# Sequence changes in a nanobody against imidazoleglycerol-phosphate dehydratase

The target was imidazoleglycerol-phosphate dehydratase from Candidatus Vidania fulgoroideae.

Target sequence: MKKDFYLERKTLESNIKIRINTSHHTHFIKINSGIKAFDHMLYQTAYHGNISIKVNCIGDLMVDTHHTIEDTGIVIGKLLKKIFHYKKTRFTSAYVAMDEALTRIVVDISGRSFFNYNLKDSNSDINGISINKTIEFLKALVRQAQITLHLSNYGSNNHHIIESIFKCLGIIIKKSLKLKRKFNYSTKYD

Starting nanobody, numbered sequentially along the chain: QVQLQESGGGLVQAGGSLRLSCAASGRTFSLELMGWFRKAPGKEREFVAAILLSDGNTYYADSVKGRFAFSRDNAKNTVYLQMNSLKPEDTAVYYCVAFRRPSESDSPDDPLDYWGQGTQVTVSS

Predicted structure:
């Protein structure tokens, strides 16, 4: 069973390198997208997903951060398409509460791209990430992974909304592949 | 397919207690989560408490932690929210929610969430 997945996507403006490893013997999360808030969100996905990930984005940061976030979604989506070949279950759901917010993500690994969400549009930026940039990330990811994804969120604080979404994505990956908990000597997220 | 009926709301003095009930009927075997949301005038609906039925884990909004307690009676398909040390800011319509497990037989338009009609809680000073 393949457990190590790598993709490099080079464009005229950027070079994105992502490695995802699903083995319970590996324990690395190293994310350098150039956008610290986005790195934090991807960290939540990897940590709650029980996956190891390396992300390196090299590009012109004078270009809109939308390009970096969307392109990262493309690469992760392409990697997830390959990873989900090894799925243990087709249908999964995940719930995360963060204070006043409750987020639900439901995924069918269907081979068809469909994204439904109830998020209210917001360009209010939290150190380089926003609701609208998160939607673009998810659109790119869903299109490339060829999955059906429903997102329901009931919250008002944009940070809680965004972080709970990325936590849910991690839980979906963990459940879909039935990944075991990894050891983490430095932190234990709870 | 799933119907939710809330009860237990009412008027109470600050510092008092109420117990909300939500009874689920219909096709309840597929429920994954039951919980409570509330809506106060002029505010958006906000999460209060939930229980994940598969493992019994409970979740609470920070504003209610330590004051509200979630419990369930599986034989009656009923969940309860014990609300202690009530404050005027707890005044809201409280809605029961249930989320069901998706099924391969679902169409894309089949609902995955069910909501009660709400019960008023009013906390006076």
């Amino acid at each position: 069973m393949k457990k190590d997945f790598y993709l490099e996507r080079k464009t005229l403006e950027s070079n994105i390198k992502i490695r995802i490893n699903t083995s319970h013997h590996t324990h690395f999360i190293k994310i350098n997208s150039g956008i610290k808030a986005f790195d934090h969100m991807l960290y939540q996905t990897a940590y709650h997903g029980n996956i190891s990930i390396k992300v390196n984005c090299i590009g012109d940061l004078m270009v809109d951060t939308h390009h970096t976030i969307e392109d990262t979604g493309i690469v992760i989506g392409k990697l997830l398409k390959k990873i989900f070949h090894y799925k243990k279950t087709r249908f999964t759901s995940a719930y995360v509460a963060m204070d006043e917010a409750l987020t639900r993500i439901v995924v069918d690994i269907s081979g068809r791209s469909f994204f439904n969400y109830n998020l209210k549009d917001s360009n209010s930026d939290i150190n380089g990430i926003s609701i609208n940039k998160t939607i673009e990330f998810l659109k790119a990811l869903v299109r490339q992974a060829q999955i059906t994804l429903h997102l329901s969120n009931y919250g008002s604080n944009n940070h809680h909304i965004i972080e709970s979404i990325f936590k849910c994505l991690g839980i979906i990956i963990k459940k879909s592949l039935k990944l075991k908990r990894k050891f983490n000597y430095s932190t234990k997220y709870d | 397919q799933v119907q939710l009926q809330e009860s237990g709301g009412g008027l109470v003095q600050a510092g008092g207690s109420l117990r909300l009930s939500c009874a689920a009927s219909g096709r309840t075997f597929s429920l994954e989560l039951m919980g409570w949301f509330r809506k106060a005038p002029g505010k958006e609906r906000e999460f209060v408490a939930a229980i994940l039925l598969s493992d019994g884990n409970t979740y609470y909004a920070d504003s209610v932690k330590g004051r509200f307690a979630f419990s369930r009676d599986n034989a009656k398909n009923t969940v309860y929210l014990q609300m202690n040390s009530l404050k005027p800011e707890d005044t809201a319509v409280y809605y029961c929610v249930a989320f069901r497990r998706p099924s391969e037989s679902d169409s894309p338009d089949d609902p995955l969430d069910y909501w009660g009609q709400g019960t008023q809680v009013t906390v006076s000073s």

All structures and binding effects reported here came from prediction rather than measurement.

(1) With Asp109Ser + Asp110Ser, predicted binding improved. The starting nanobody had no reliable placement on the target, and neither new CDR3 serine made a lasting contact, so removing two negative charges may have helped indirectly. This variant became the parent sequence, the basis for further changes until another outperformed it.

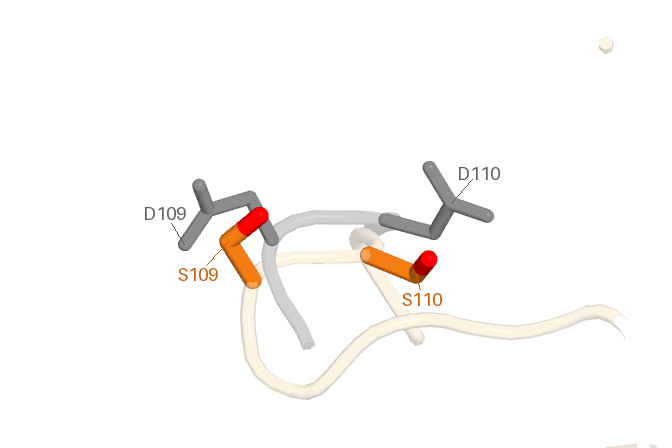
Asp109Ser + Asp110Ser, with old side chains gray and new ones orange; target residues, blue in close-ups, were too distant to draw. The close-ups each come from a single predicted structure, whose polar contacts are dashed; the description keeps to bonds found in a majority of the models.

(2) Modelling placed Leu33Pro + Glu104Asp far below the parent sequence. In the parent, CDR1 Leu33 rested against target Tyr95 and CDR3 Glu104 against target Phe91; the variant could not be placed reliably. Proline may have distorted the backbone, or the shorter aspartate may have fallen short of the ring.

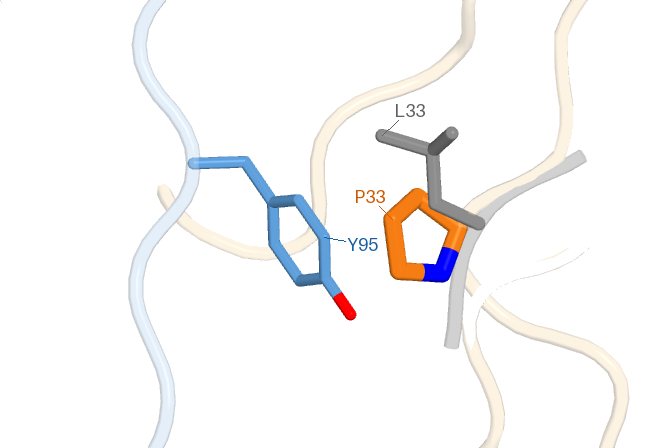
Leu33Pro overlaid on the parent's pose, beside target Tyr95.

(3) Tyr59Ser + Asp113Ala appeared unfavorable to predicted binding. CDR2 Tyr59 had only grazed target Ala97, and CDR3 Asp113 had brushed target Arg104 and Tyr154. Such marginal contacts did not explain why the variant lacked a dependable pose.

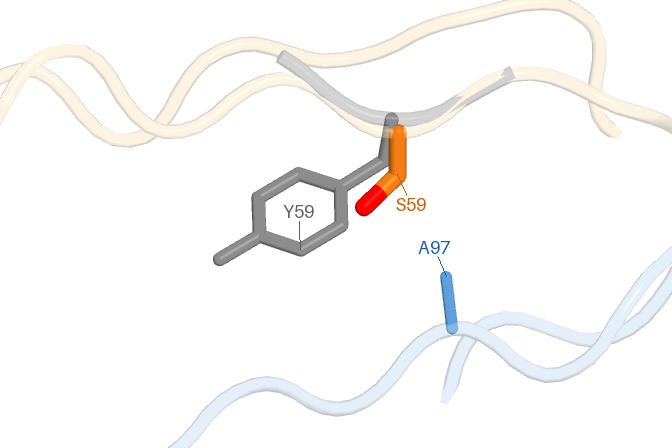
Tyr59Ser overlaid on the parent's pose, near target Ala97.

(4) Variant Phe99Thr + Leu112Asp had far lower predicted affinity than the parent sequence. In CDR3, Phe99 had lain against target Tyr95, Arg104 and Tyr154, while Leu112 had contacted target Val106 and Arg104, with a backbone hydrogen bond to the latter. Shrinking one hydrophobic side chain and charging the other probably undermined this packing, and no clear pose remained.

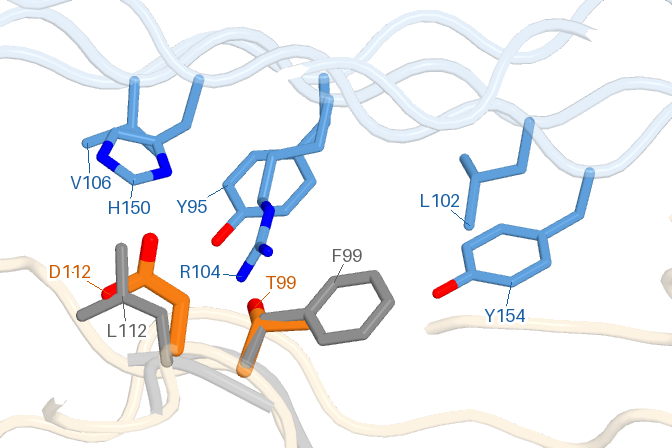
Phe99Thr + Leu112Asp overlaid on the parent's pose, with target Tyr95, Arg104, Val106 and Tyr154.

(5) With Phe99Thr + Pro102Asp, predicted binding deteriorated sharply. The nanobody again lost its Phe99 ring, now along with CDR3 Pro102, which had sat on target Val106, and its placement became uncertain. Aspartate is a poor partner for valine, though either change could have been responsible.

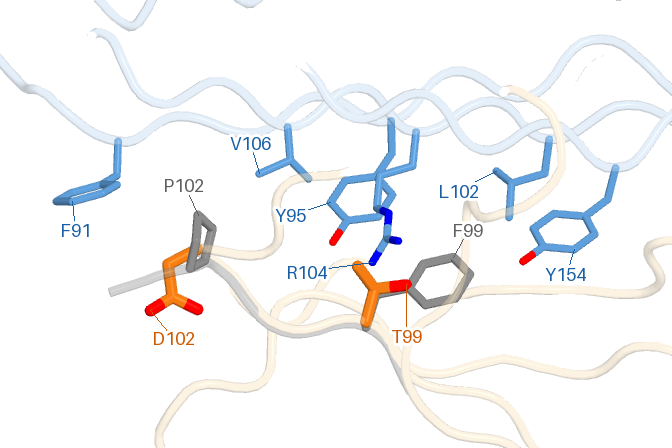
Phe99Thr + Pro102Asp overlaid on the parent's pose, with target Phe91, Tyr95, Arg104 and Val106.

(6) Modelling put Pro102Tyr + Leu112Asp far below the parent sequence. Both original residues had touched target Val106, and the variant found no convincing pose. A bulky ring and a carboxylate plausibly fitted this nonpolar spot less well than two aliphatic side chains.

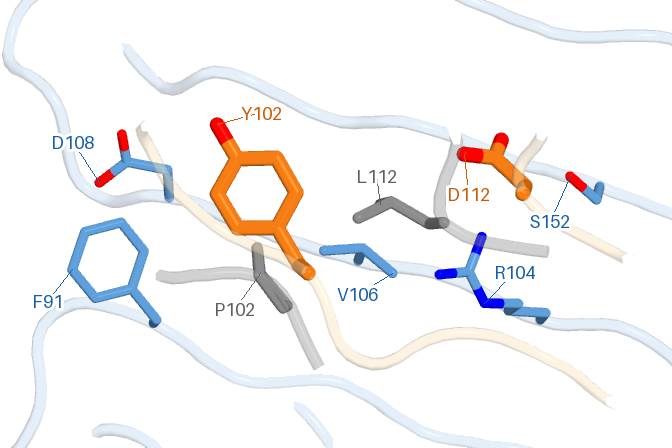
Pro102Tyr + Leu112Asp with target Phe91, Arg104 and Val106.

(7) Tyr59Gly + Glu104Gln seemed detrimental to computed binding. The parent's light touch on target Ala97 and packing against target Phe91 gave way to an uncertain placement. Glutamine preserves glutamate's length, so lost charge or a more flexible CDR2 may have mattered, but the contacts did not settle this.

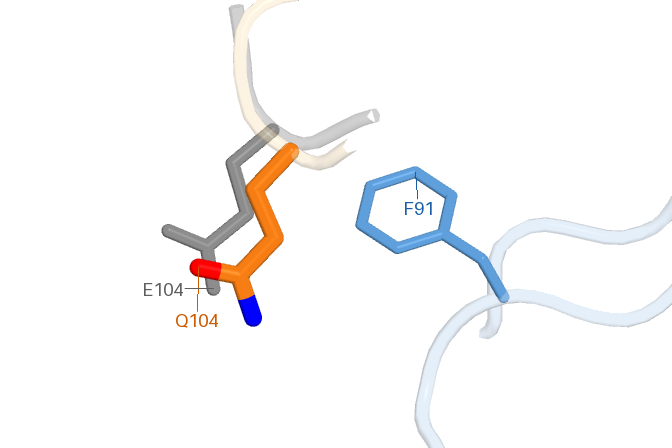
Glu104Gln beside target Phe91.

(8) Variant Glu32Leu + Pro108Ile had much lower expected affinity than the parent sequence. CDR1 Glu32 had hydrogen-bonded to target Ser93 and Tyr95, and CDR3 Pro108 had leaned on target Phe114. Leucine's side chain cannot form those bonds, which may partly explain the absence of a reliable pose.

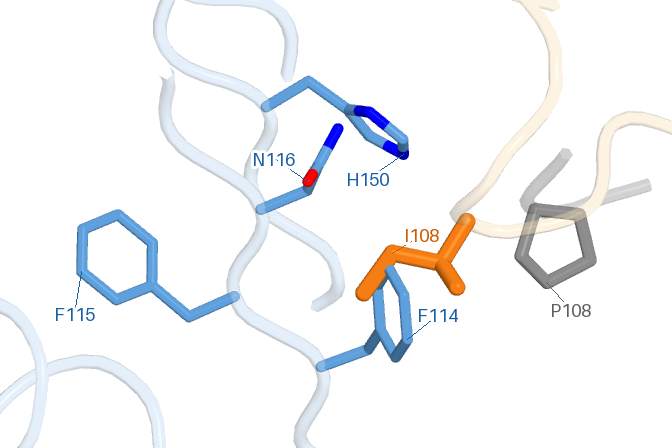
Pro108Ile overlaid on the parent's pose, with target Phe114 and His150.

(9) With Glu32Ser + Asp113Phe, predicted binding worsened greatly. Serine was perhaps too short to replace Glu32 at target Ser93 and Tyr95, while phenylalanine added bulk where Asp113 had scarcely reached target Arg104 and Tyr154. No well-defined complex emerged.

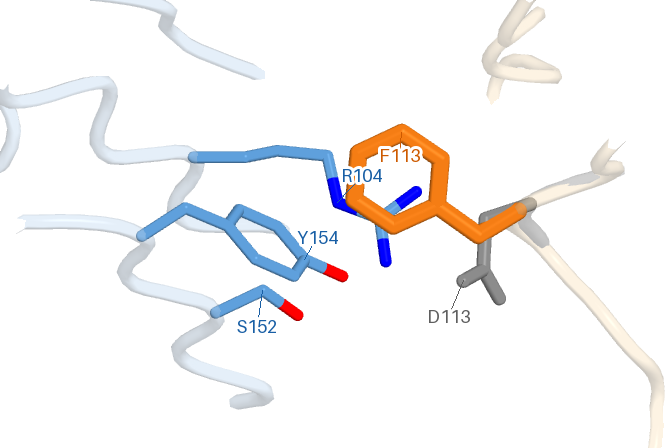
Asp113Phe overlaid on the parent's pose, with target Arg104, Ser152 and Tyr154.

(10) Modelling placed Arg101Leu + Ser109Arg above the parent sequence. Neither CDR3 position had held a steady contact before. Now Leu101 lay against target Phe91 and Thr92, Arg109 lay against target Phe114, and neighboring Pro108 gained a backbone hydrogen bond to target His150. Both leucine and arginine can cover aromatic surfaces, which probably contributed. Both changes were carried forward.

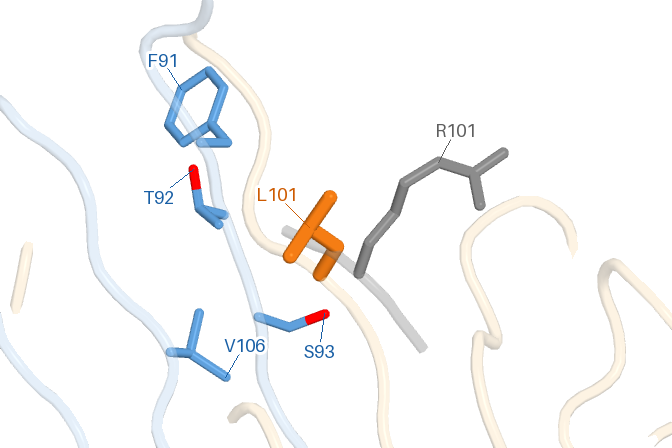
Arg101Leu with target Phe91, Thr92, Ser93 and Val106.

(11) In the new parent sequence, Pro102Gln + Leu112Phe appeared highly unfavorable to predicted binding. Pro102 had spanned target Phe91 and Val106, and Leu112 had packed against target Val106 and His150. The pose became uncertain although position 112 stayed hydrophobic, suggesting that shape there, or proline's rigidity at 102, mattered.

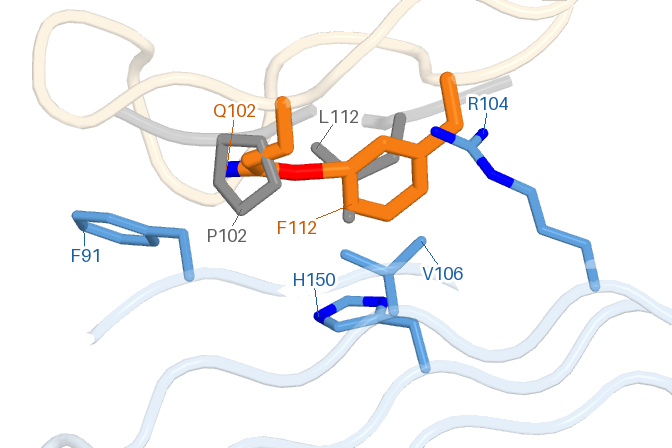
Pro102Gln + Leu112Phe with target Phe91, Arg104, Val106 and His150.

(12) Variant Pro102Gly + Leu112Asp had far lower computed affinity than the parent sequence. It removed the same two nonpolar partners of target Val106 and lacked a dependable placement. Every variant containing Leu112Asp had fared badly, though always alongside another change.

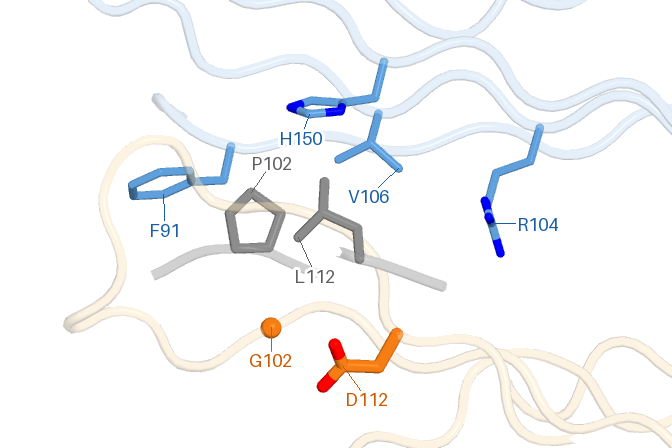
Pro102Gly + Leu112Asp with target Phe91, Arg104, Val106 and His150.

(13) With Leu33Pro + Leu101Tyr, modelled binding fell steeply. Leu33 had covered target Tyr95, and Leu101 target Phe91 and Thr92; without them, no clear pose was found. Leu33Pro had also accompanied the large loss in variant 2, so the tyrosine was not necessarily at fault.

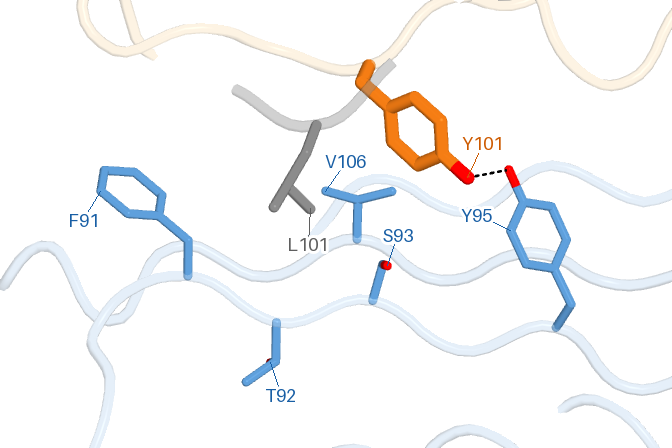
Leu101Tyr with target Phe91, Thr92 and Tyr95.

(14) Prediction ranked Pro102Gly + Arg109Asp far below the parent sequence. The changes replaced the proline on target Phe91 and Val106 and the arginine on target Phe114, leaving the placement unresolved. Glycine may have loosened CDR3 while removing packing surface, and aspartate restored a charge dropped in variant 1.

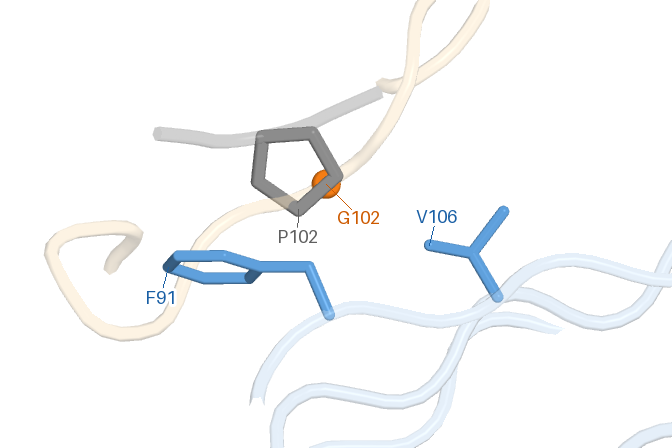
Pro102Gly overlaid on the parent's pose, with target Phe91 and Val106.

(15) Pro108Asp + Arg109Ser seemed favorable to predicted binding. Nanobody Asp108 kept proline's contact with target Phe114 and the backbone hydrogen bond to target His150. It added a salt bridge to target Arg112, plus packing and a hydrogen bond with target Thr148. These gains apparently outweighed the nearby like charge of the target's own Asp108, the fainter contact of Ser109 with target Phe114, and lost packing between framework Phe47 and target Glu100. The variant became the parent sequence.

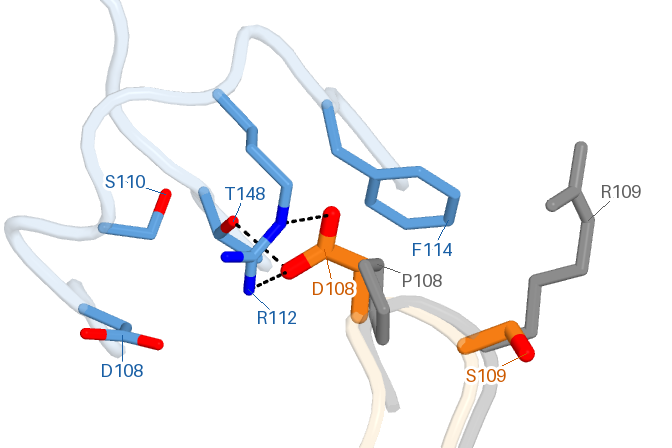
Pro108Asp + Arg109Ser with target Asp108, Arg112, Phe114 and Thr148.

(16) Variant Phe99Trp + Ser109Gly had much lower predicted affinity than the parent sequence. Trp99 kept phenylalanine's contacts with target Tyr95 and Arg104 and also reached target Leu102, Thr103, Ser152 and Tyr154, whereas Gly109 made no lasting contact. The pose shifted, adding contacts that included a salt bridge from Glu32 to target Arg104. However, Glu32 lost its hydrogen bond to target Ser93, framework Glu44 its salt bridge to target Lys120, and Leu101 its packing against target Phe91. The larger ring may have gained local contacts at the expense of overall fit.

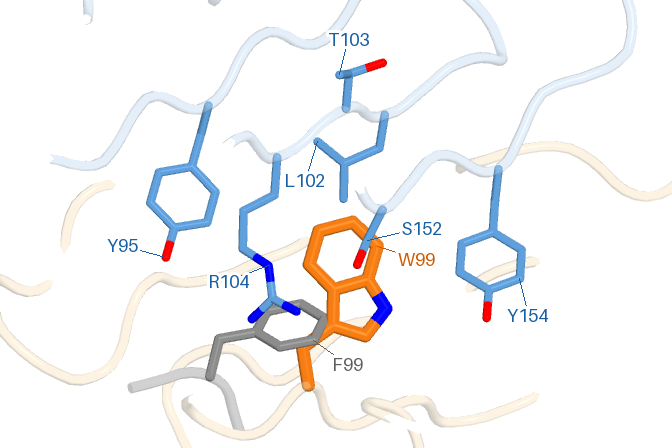
Phe99Trp with target Tyr95, Leu102, Arg104 and Tyr154.

(17) With Leu101Gly + Ser109Asp, computed binding deteriorated greatly. Position 101 no longer engaged target Phe91 and Thr92, and position 109 lost its faint contact with target Phe114. Nanobody Asp113 gained a hydrogen bond to target Tyr154, and the two chains' Asp108 residues were no longer close. Lost packing, greater loop flexibility or the added charge presumably outweighed these benefits.

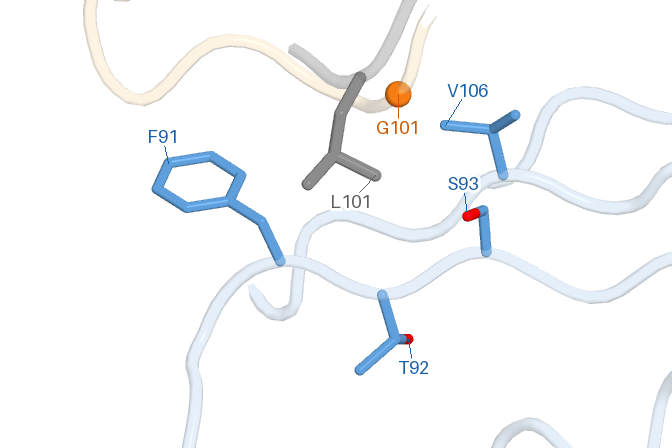
Leu101Gly with target Phe91, Thr92, Ser93 and Val106.

(18) Modelling placed Tyr59Thr + Phe99Tyr above the parent sequence. Thr59 grazed target Tyr95 as well as Ala97, while Tyr99 retained packing against target Arg104 but not Tyr95. Glu32 traded its hydrogen bond to target Tyr95 for a salt bridge to target Arg104, and Leu101 left target Phe91 and Thr92. In the framework, Arg45 gained contact with target Tyr154, and Asp62 a backbone hydrogen bond to target Asp99. The benefit may therefore have come from rearrangement across the interface. Both changes were kept.

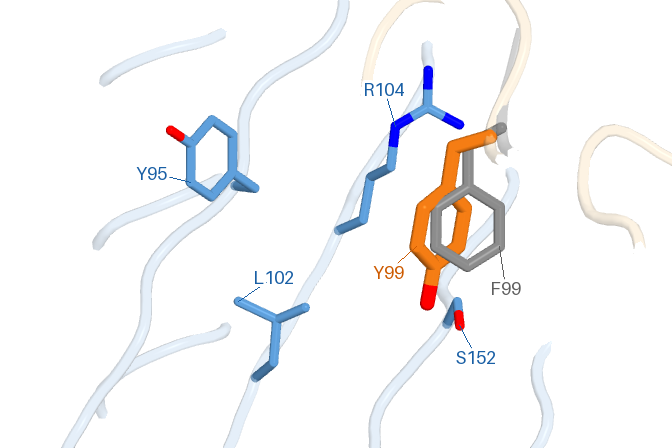
Phe99Tyr with target Tyr95, Leu102, Arg104 and Ser152.

Variant 18 was the best design overall, with a confidently modelled interface and far better predicted binding than the start. It carried Tyr59Thr + Phe99Tyr + Arg101Leu + Pro108Asp + Asp109Ser + Asp110Ser.

Final sequence: QVQLQESGGGLVQAGGSLRLSCAASGRTFSLELMGWFRKAPGKEREFVAAILLSDGNTTYADSVKGRFAFSRDNAKNTVYLQMNSLKPEDTAVYYCVAYRLPSESDSDSSPLDYWGQGTQVTVSS

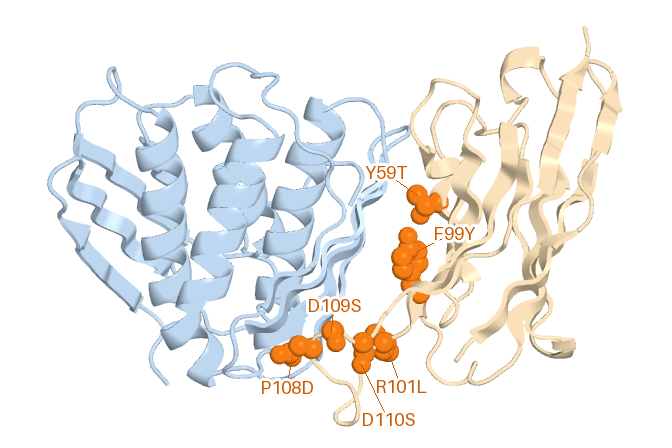
The final complex, with the target pale blue, the nanobody pale orange and side chains differing from the start as orange spheres.

The predictions favored a binder that covered the target's strands with closely fitting nonpolar side chains and met its basic residues with acidic ones. Nanobody Pro102 and Leu112 covered target Phe91, Val106 and His150, Leu33 met target Tyr95, and Glu104 lay against target Phe91. A single aromatic ring at 99 suited target Arg104, to which Arg100 made a backbone hydrogen bond. Glu32 paired with target Ser93 and Arg104, and nanobody Asp108 with target Arg112 and Thr148. The unchanged framework extended the interface: Phe37, Phe47 and Trp115 supplied aromatic packing around target Leu102 and Tyr154, and Glu44 bridged to target Lys120.

The predictions disfavored variants that replaced nanobody Glu32, Pro102 or Leu112, or that introduced proline at 33, threonine or tryptophan at 99, glycine at 101 or aspartate at 109. Negative charge appeared most useful where it had a specific partner, and additional contacts alone did not ensure a gain. Because every variant combined two changes, these single-position preferences remained inferences.